# Tuning an antibody Fv against an RNA polymerase alpha C-terminal domain

The target is a bacterial RNA polymerase alpha subunit C-terminal domain-containing protein.

Target sequence: MAVTDNPFTKLAAPAQRALANAGINSLQQLTLITQAELMQLHGIGKNALQTLKDLMLANNLYFKKY

Starting Fv, numbered sequentially along each chain: VH: EVQLVQSGAEVKKPGESLKISCKGSGYTFTNYAFGWVRQMPGKGLEWMGMIFLQDGDTYYSEKFKVQVTISADKSISTAYLQWSSLKASDTAMYYCAREPVGLTRDGYYWGQGTLVTVSS VL: DIVMTQTPLSLSVTPGQPASISCRSSQSLGGSRPFTSLHWYLQKPGQSPQLLIYEVSNRDSGVPDRFSGSGSGTDFTLKISRVEAEDVGVYYCMQRYLTKRTFGQGTKVEIK

Co-folded model of the target and the binder:
């Protein structure tokens, strides 16, 4: 399983479009933003956020906390 | 105390290759992003690109995308900036900067700069 | 992608007088572009840059309260209420969007 494949395939289509429109195409980019900032994206709801948190944790990555 | 120590000044000729380094030291856990910034003599700051140490994920400004290679060795907390063929227009001061990612609280740090002089 | 334009490019100030530096972005930094932030740096002569103001208006630790930042959209301002000799240097605004950063051209502040 290649780390460079689309990491967002588990998200619903609206969430995938929201991330793409914002220029987010990797989990590493999410370590530069907070969960609150991510939730500002139209199309990112609680379910999408939880899925992303699970994906991040599985890769030993964390949203910016401070 | 967190510190960024860059490799020493370089005097090179056009066409030569060069790799300069930026080593972080201090207390923290694994996750950093290192950026490179160019300052030509008498000019302002230009962001060149950045690298995430954990997986080597690298992002470039469009201006520098094909001119330099950014890399890292996470085992020694070191980021690198590399040219395959230097030009006189590469004469500049080069700064590295480290920013925290994820749960890291260390703040922003800048290296002391590496002066690169490219002349015949 | 985003161009940051500073005015003035050079500023000569009598000690104790105020100074104001403008930074304009080619695109709005708020609204539909979340994850954007605007920072101000000072590079004193012979030194590496140092962070002054992060996220438009927040002073970094140790930065005197005579420095203030404001603005939104495309227009941002750094003010120094009373310029002191130690404030000499070049001031840069910097836009940050995810992994992208763009500096303004810099504003050199001198004492006359």
């Amino acid at each position: 399983m290649a780390v460079t494949d689309n990491p967002f395939t588990k998200l619903a289509a609206p969430a995938q479009r929201a991330l793409a429109n914002a220029g987010i195409n990797s989990l590493q980019q999410l370590t530069l933003i907070t969960q609150a900032e991510l939730m500002q994206l139209h199309g990112i709801g609680k379910n999408a956020l939880q899925t992303l948190k699970d994906l991040m944790l599985a890769n030993n990555l964390y949203f910016k906390k401070y | 105390e967190v510190q960024l120590v860059q490799s020493g000044a370089e005097v090179k000729k056009p066409g030569e290759s060069l790799k300069i380094s930026c080593k972080g030291s201090g207390y923290t856990f694994t996750n950093y992003a290192f950026g490179w910034v160019r300052q030509m003599p008498g000019k302002g700051l230009e962001w060149m690109g950045m690298i995430f140490l954990q997986d080597g994920d690298t992002y470039y400004s469009e201006k520098f995308k094909v001119q330099v290679t950014i890399s890292a060795d996470k085992s020694i907390s070191t980021a690198y900036l590399q040219w395959s063929s230097l030009k006189a227009s590469d004469t500049a001061m080069y700064y590295c900067a480290r920013e925290p990612v994820g749960l890291t609280r260390d703040g922003y740090y800048w290296g002391q700069g590496t002066l690169v002089t490219v002349s015949s | 992608d985003i161009v940051m334009t500073q005015t003035p490019l050079s500023l000569s100030v009598t000690p104790g007088q105020p100074a104001s530096i403008s930074c304009r972005s080619s695109q709005s930094l708020g609204g539909s572009r979340p994850f954007t932030s605007l920072h101000w740096y000072l590079q004193k002569p012979g030194q590496s840059p140092q962070l002054l103001i992060y996220e438009v208006s927040n002073r970094d630790s140790g930065v005197p309260d005579r420095f203030s930042g404001s603005g939104s959209g495309t227009d941002f301002t750094l003010k120094i209420s009373r310029v002191e000799a130690e404030d000499v240097g070049v001031y840069y605004c910097m836009q940050r969007y995810l992994t992208k950063r763009t500096f303004g051209q810099g504003t050199k502040v001198e004492i006359k």

All the structures and binding effects described here are computed predictions, not measurements.

## Step 1

The first pair is heavy-chain p.Arg105Phe / light-chain p.Arg96Val. Arg105, in CDR-H3, grazes target Tyr66, while Arg96, in CDR-L3, hydrogen-bonds to the backbone of target Leu32 and lies near the like charge of target Lys64.

The predicted effect on binding is severely detrimental, so the starting design remains the template, the best design so far. No reliable pose emerges. Valine cannot supply that hydrogen bond, but either substitution could be responsible.

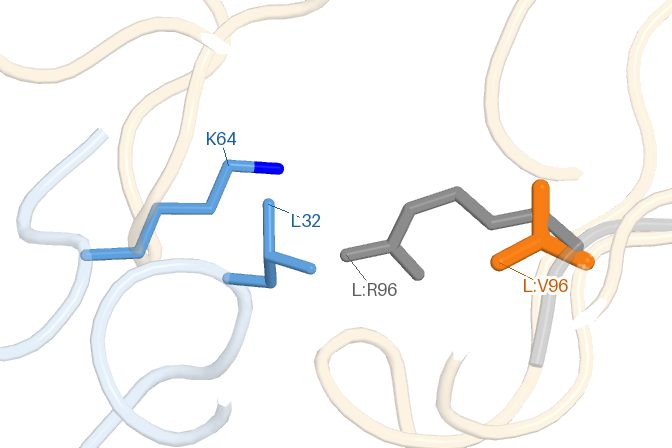
Light-chain p.Arg96Val overlaid on the template's pose, with the old side chain gray, the new one orange, and target Leu32 and Lys64 blue. Throughout, dashed lines are the polar contacts of just the one model drawn; the discussion ignores those that don't recur across predictions.

## Step 2

Heavy-chain p.Asp55Arg / light-chain p.Tyr97Arg introduces two arginines. Asp55, in CDR-H2, rests against target Gln28, and Tyr97, in CDR-L3, hydrogen-bonds to the backbone of target Ala22.

By the model's reckoning, this variant binds far more weakly than the template and is dropped. It cannot be placed with confidence. Long, positive side chains may suit these sites poorly, though we cannot separate their effects.

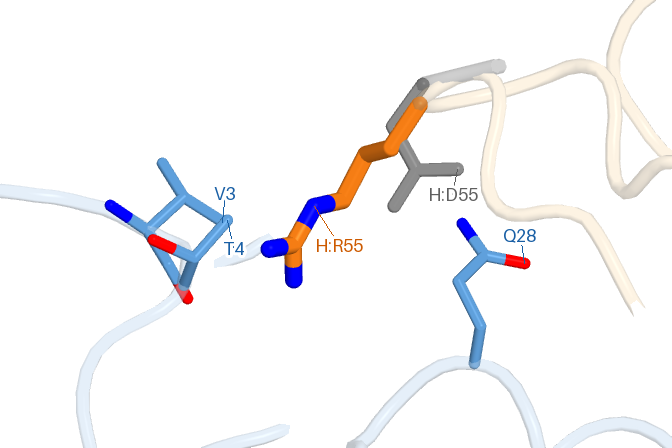
Heavy-chain p.Asp55Arg overlaid on the template's pose, beside target Val3, Thr4 and Gln28.

## Step 3

Light-chain p.Arg96Ser changes only the arginine that reaches the target Leu32 backbone near Lys64.

Predicted affinity goes sharply down, and the template stands. There is no dependable pose to inspect. Serine is polar but probably too short to reach that backbone, and any relief of charge repulsion apparently fails to compensate.

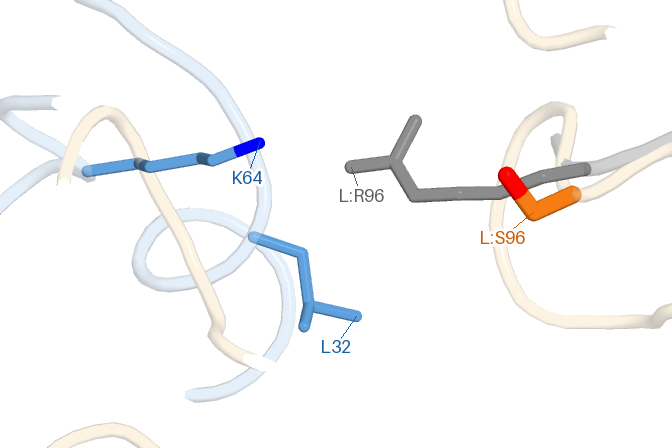
Light-chain p.Arg96Ser superposed on the template's pose, with target Leu32 and Lys64.

## Step 4

Next comes heavy-chain p.Gly102Val / light-chain p.Pro34Ala. Gly102, in CDR-H3, forms main-chain hydrogen bonds with the backbones of target Thr31 and Lys65. Pro34, in CDR-L1, lies against target Gln40 and Leu41.

The pair has a strongly unfavorable effect on computed binding and is discarded. The model finds no convincing arrangement. A branched valine could crowd the close approach of the backbones, and losing proline could loosen CDR-L1, but neither idea is tested alone.

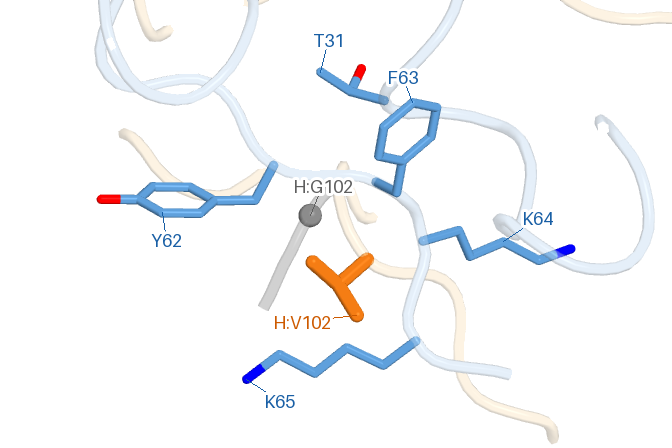
Heavy-chain p.Gly102Val with target Thr31 and Tyr62 through Lys65.

## Step 5

Light-chain p.Arg96Trp puts a large aromatic in place of the arginine bonded to the target Leu32 backbone.

The model rates this a much weaker binder than the template, so arginine stays. Again the pose is uncertain. With valine, serine and tryptophan variants all faring badly, I suspect the position needs arginine's combination of reach, flexibility and polarity.

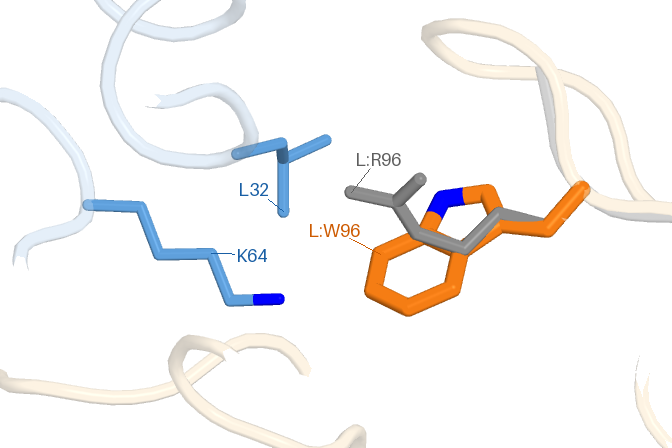
Light-chain p.Arg96Trp laid onto the template's pose, near target Leu32 and Lys64.

## Step 6

Heavy-chain p.Asp55Asn/p.Leu103Glu removes a negative charge from CDR-H2 and adds one to CDR-H3. Asp55 touches target Gln28, and Leu103 sits against target Tyr62 and Lys65.

Predicted affinity goes up, and both substitutions enter the template. Asn55 hydrogen-bonds to target Gln28, while Glu103 keeps leucine's partners. Light-chain Phe35 and Thr99 lose contact with target Leu38 and Leu32, respectively. The amide's ability to both donate and accept hydrogen bonds may help, as may an acid near target Lys65, although no salt bridge appears there. The credit belongs to the pair.

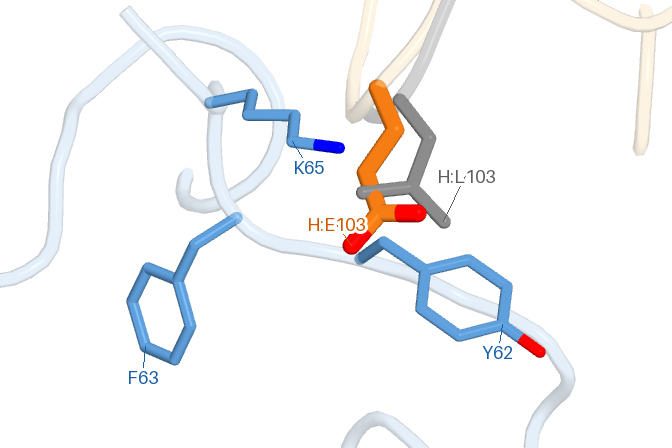
Heavy-chain p.Leu103Glu with target Tyr62, Phe63 and Lys65.

## Step 7

This step combines heavy-chain p.Phe52Met / light-chain p.Thr99Asn. Phe52, in CDR-H2, presses against target Gln28 and Leu32, and Thr99, in CDR-L3, only brushes target Gln29 and Leu32.

The modelled effect on binding is detrimental, and neither is kept. Met52 retains the ring's partners, and Asn99 hydrogen-bonds to target Gln29. Target Glu37 gains a salt bridge with light-chain Arg96 but also a like-charged neighbor, light-chain Glu55. Meanwhile, heavy-chain Tyr59 loses its hydrogen bond to target Ser26, and heavy-chain Glu103 leaves target Lys65. The new polar contacts may not repay these losses and the missing ring.

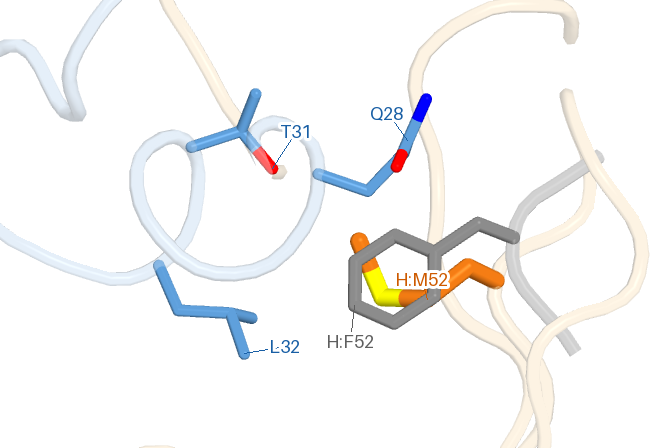
Heavy-chain p.Phe52Met with target Gln28, Thr31 and Leu32.

## Step 8

Light-chain p.Leu98Lys replaces a CDR-L3 leucine that leans on Ile24 in a target loop.

As modelled, the variant is a far weaker binder, leaving the template unchanged. No trustworthy pose results. A plausible cause is the cost of stripping water from a charged amine to set it against a hydrophobic surface.

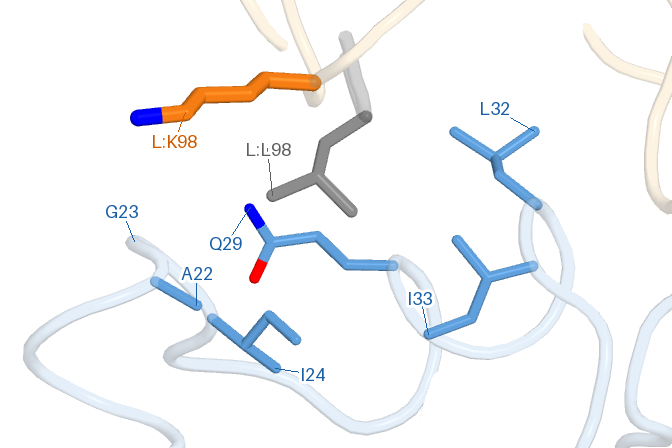
Light-chain p.Leu98Lys overlaid on the template's pose, with target residues including Ile24, Leu32 and Ile33.

## Step 9

Heavy-chain p.Gln54Tyr alters a CDR-H2 glutamine that hydrogen-bonds to the target backbone, at Asn59 in the starting design and at Asn60 in the template.

The affinity prediction points down, so glutamine is retained. Tyrosine hydrogen-bonds to target Asn60 and lies against both it and Leu61. These fuller contacts do not readily explain the decline, though the original bond to the backbone may be worth more.

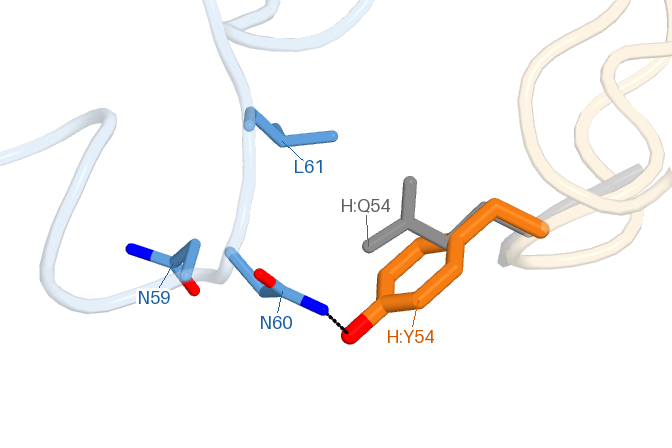
Heavy-chain p.Gln54Tyr with target Asn59, Asn60 and Leu61.

## Step 10

Light-chain p.Phe35Val changes the CDR-L1 ring that nestles among target Ala22, Ile24, Ile33, Glu37 and Leu41.

The effect on predicted binding is unfavorable, and the template keeps phenylalanine. Valine reaches only target Ile33 and Glu37, and light-chain Glu55 comes close to that same acid. Valine is probably too small to cover this largely hydrophobic patch.

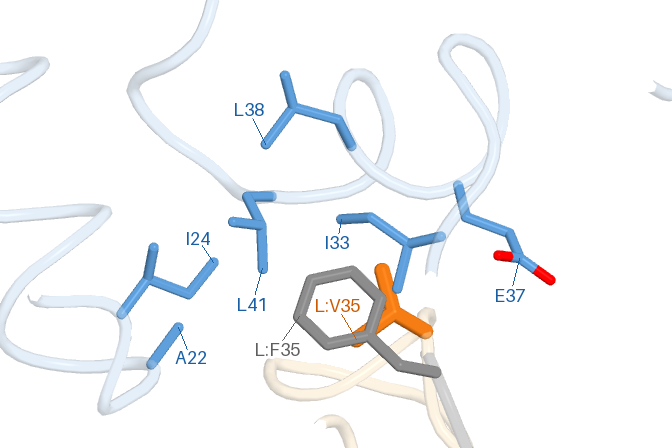
Light-chain p.Phe35Val with target Ala22, Ile24, Ile33, Glu37, Leu38 and Leu41.

## Step 11

Heavy-chain p.Asp57Glu adds a methylene to a CDR-H2 acid that just skims target Gln28.

The model judges this a stronger binder, and it becomes the template. Glu57 settles against target Gln28 and hydrogen-bonds to Ser26, which loses its bond with heavy-chain Tyr59. Light-chain Phe35 also regains target Leu38. Since the charge is unchanged, extra reach is the likely explanation.

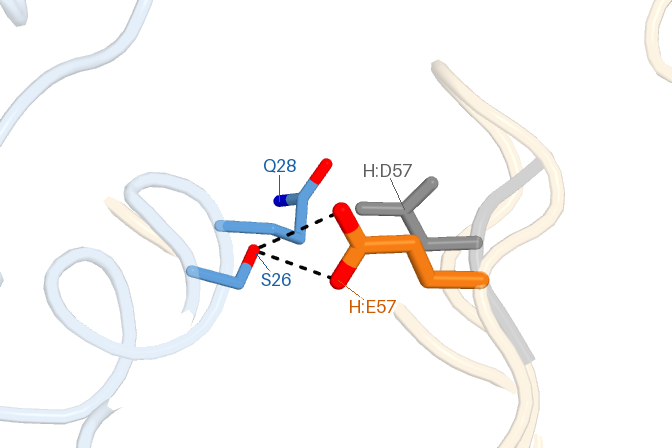
Heavy-chain p.Asp57Glu with target Ser26 and Gln28.

## Step 12

Heavy-chain p.Arg105Tyr / light-chain p.Leu98Phe brings in two aromatics. In the template, Arg105 lies against target Tyr66 and hydrogen-bonds to it, while Leu98 still touches target Ile24.

Computed affinity falls, and the pair is set aside. Tyr105 makes no lasting target contact. Phe98 spreads across target Ile24, Gln29, Leu32 and Ile33, but light-chain Pro34, Phe35 and Tyr97 lose their respective contacts with target Leu41, Leu38 and the Ala22 backbone. The larger ring may displace its neighbors, the arginine may be missed, or both.

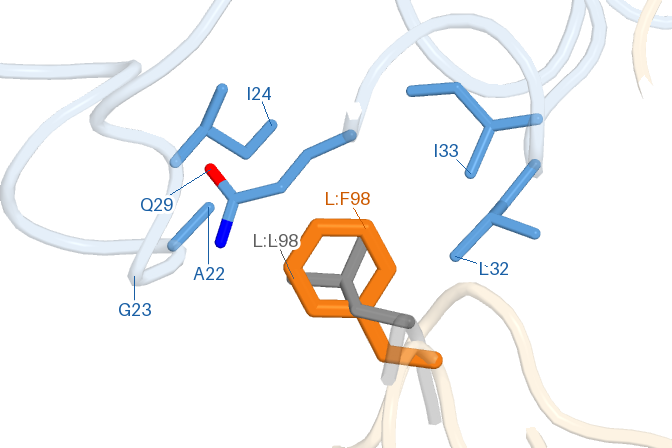
Light-chain p.Leu98Phe with target residues including Ile24, Gln29, Leu32 and Ile33.

## Step 13

Heavy-chain p.Phe52Ile swaps the ring lying on target Gln28 and Leu32 for a branched aliphatic group.

The expected effect on binding is severely detrimental, so Phe52 stays. Isoleucine touches the same residues, but the interface rearranges. Heavy-chain Met50 and Tyr59 meet target Leu32, and heavy-chain Glu99 replaces light-chain Glu55 in a salt bridge with target Lys64. Heavy-chain Gln54 and light-chain Tyr97 lose their hydrogen bonds to the target backbone. The flat ring may set how the Fv sits on this helix, which also fits the methionine variant.

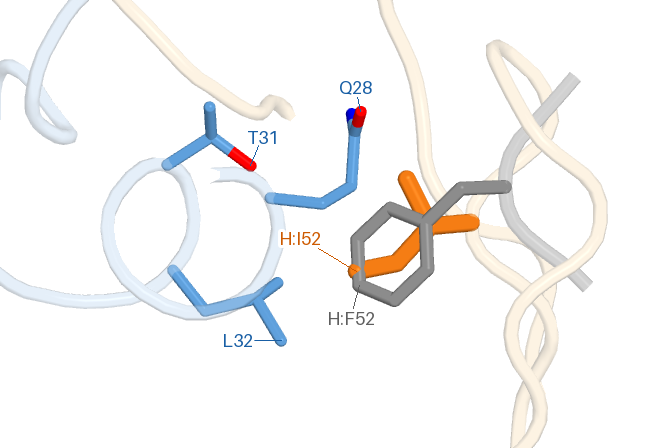
Heavy-chain p.Phe52Ile with target Gln28, Thr31 and Leu32.

## Step 14

Light-chain p.Asp60Ala removes a CDR-L2 acid with no persistent target contact.

By the model's estimate, the variant binds about as well as the template, which is retained. Alanine does not engage the target either, although heavy-chain Tyr59 recovers its hydrogen bond to target Ser26. The position is probably too remote to matter much.

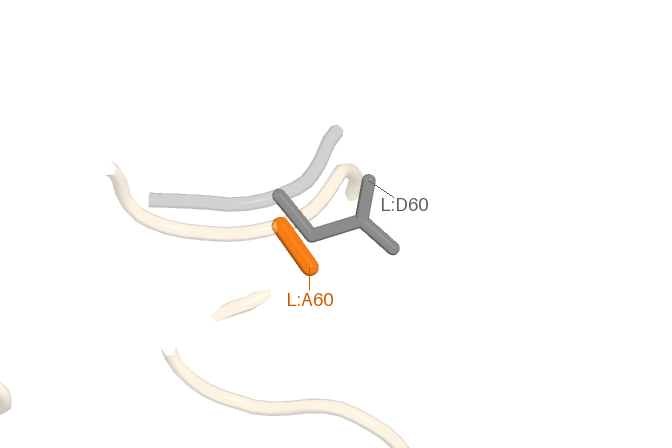
Light-chain p.Asp60Ala, with no target residue near enough to draw.

## Step 15

Heavy-chain p.Asp106Pro places proline in CDR-H3, where the aspartate has no stable partner on the target.

Predicted affinity is essentially flat, and the substitution is not adopted. Proline rests on Tyr66, the last residue of the target chain, where a contact may be too peripheral to add much.

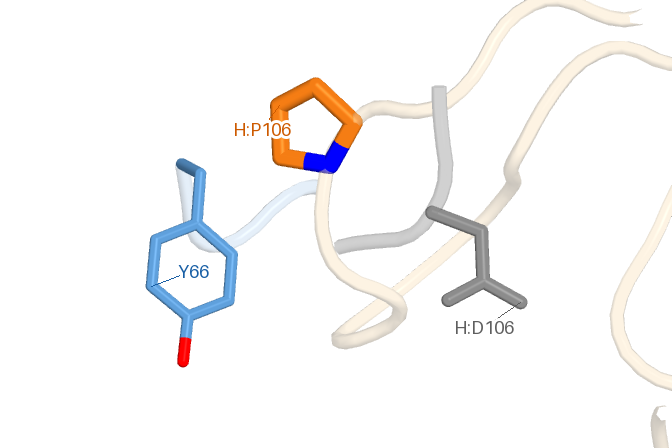
Heavy-chain p.Asp106Pro beside target Tyr66, with the template laid onto the variant's pose.

## The resulting design

The best design is the template from step 11, carrying heavy-chain p.Asp55Asn/p.Asp57Glu/p.Leu103Glu and an unchanged light chain. It is predicted to bind far better than the starting Fv, with moderate confidence in the modelled interface.

Final sequence: VH: EVQLVQSGAEVKKPGESLKISCKGSGYTFTNYAFGWVRQMPGKGLEWMGMIFLQNGETYYSEKFKVQVTISADKSISTAYLQWSSLKASDTAMYYCAREPVGETRDGYYWGQGTLVTVSS VL: DIVMTQTPLSLSVTPGQPASISCRSSQSLGGSRPFTSLHWYLQKPGQSPQLLIYEVSNRDSGVPDRFSGSGSGTDFTLKISRVEAEDVGVYYCMQRYLTKRTFGQGTKVEIK

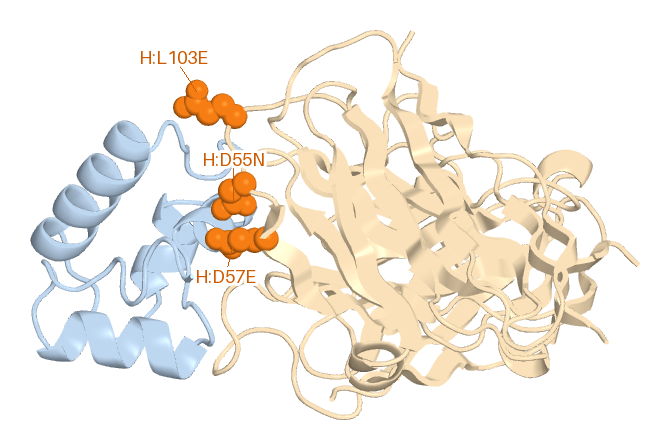
The final complex, with the target pale blue, the binder pale orange, and side chains that differ from the start as orange spheres.

## What this target wants from a binder

The predictions favor aromatic rings at heavy-chain Phe52, against target Gln28 and Leu32, and at light-chain Phe35, over the patch around target Ile24, Ile33 and Leu41. Smaller aliphatic replacements fare worse at both. Light-chain position 98 appears to suit a moderately sized hydrophobe and disfavors lysine.

Around these, the model prefers polar groups of suitable length: heavy-chain Glu57 reaching target Ser26, Gln54 reaching the target backbone, and Asn55 with Glu103, supported only as a pair. It also favors keeping light-chain Arg96 despite nearby target Lys64. That arginine's bond to target Leu32 is absent from the final model, so its role remains uncertain.

Heavy-chain Gly102 and Arg105 and light-chain Pro34 and Tyr97 look worth preserving, though the evidence comes only from paired substitutions. Avoid adding bulk merely to touch more of the target: here, predicted binding improves through modest changes that add hydrogen bonds while leaving the aromatic anchors in place.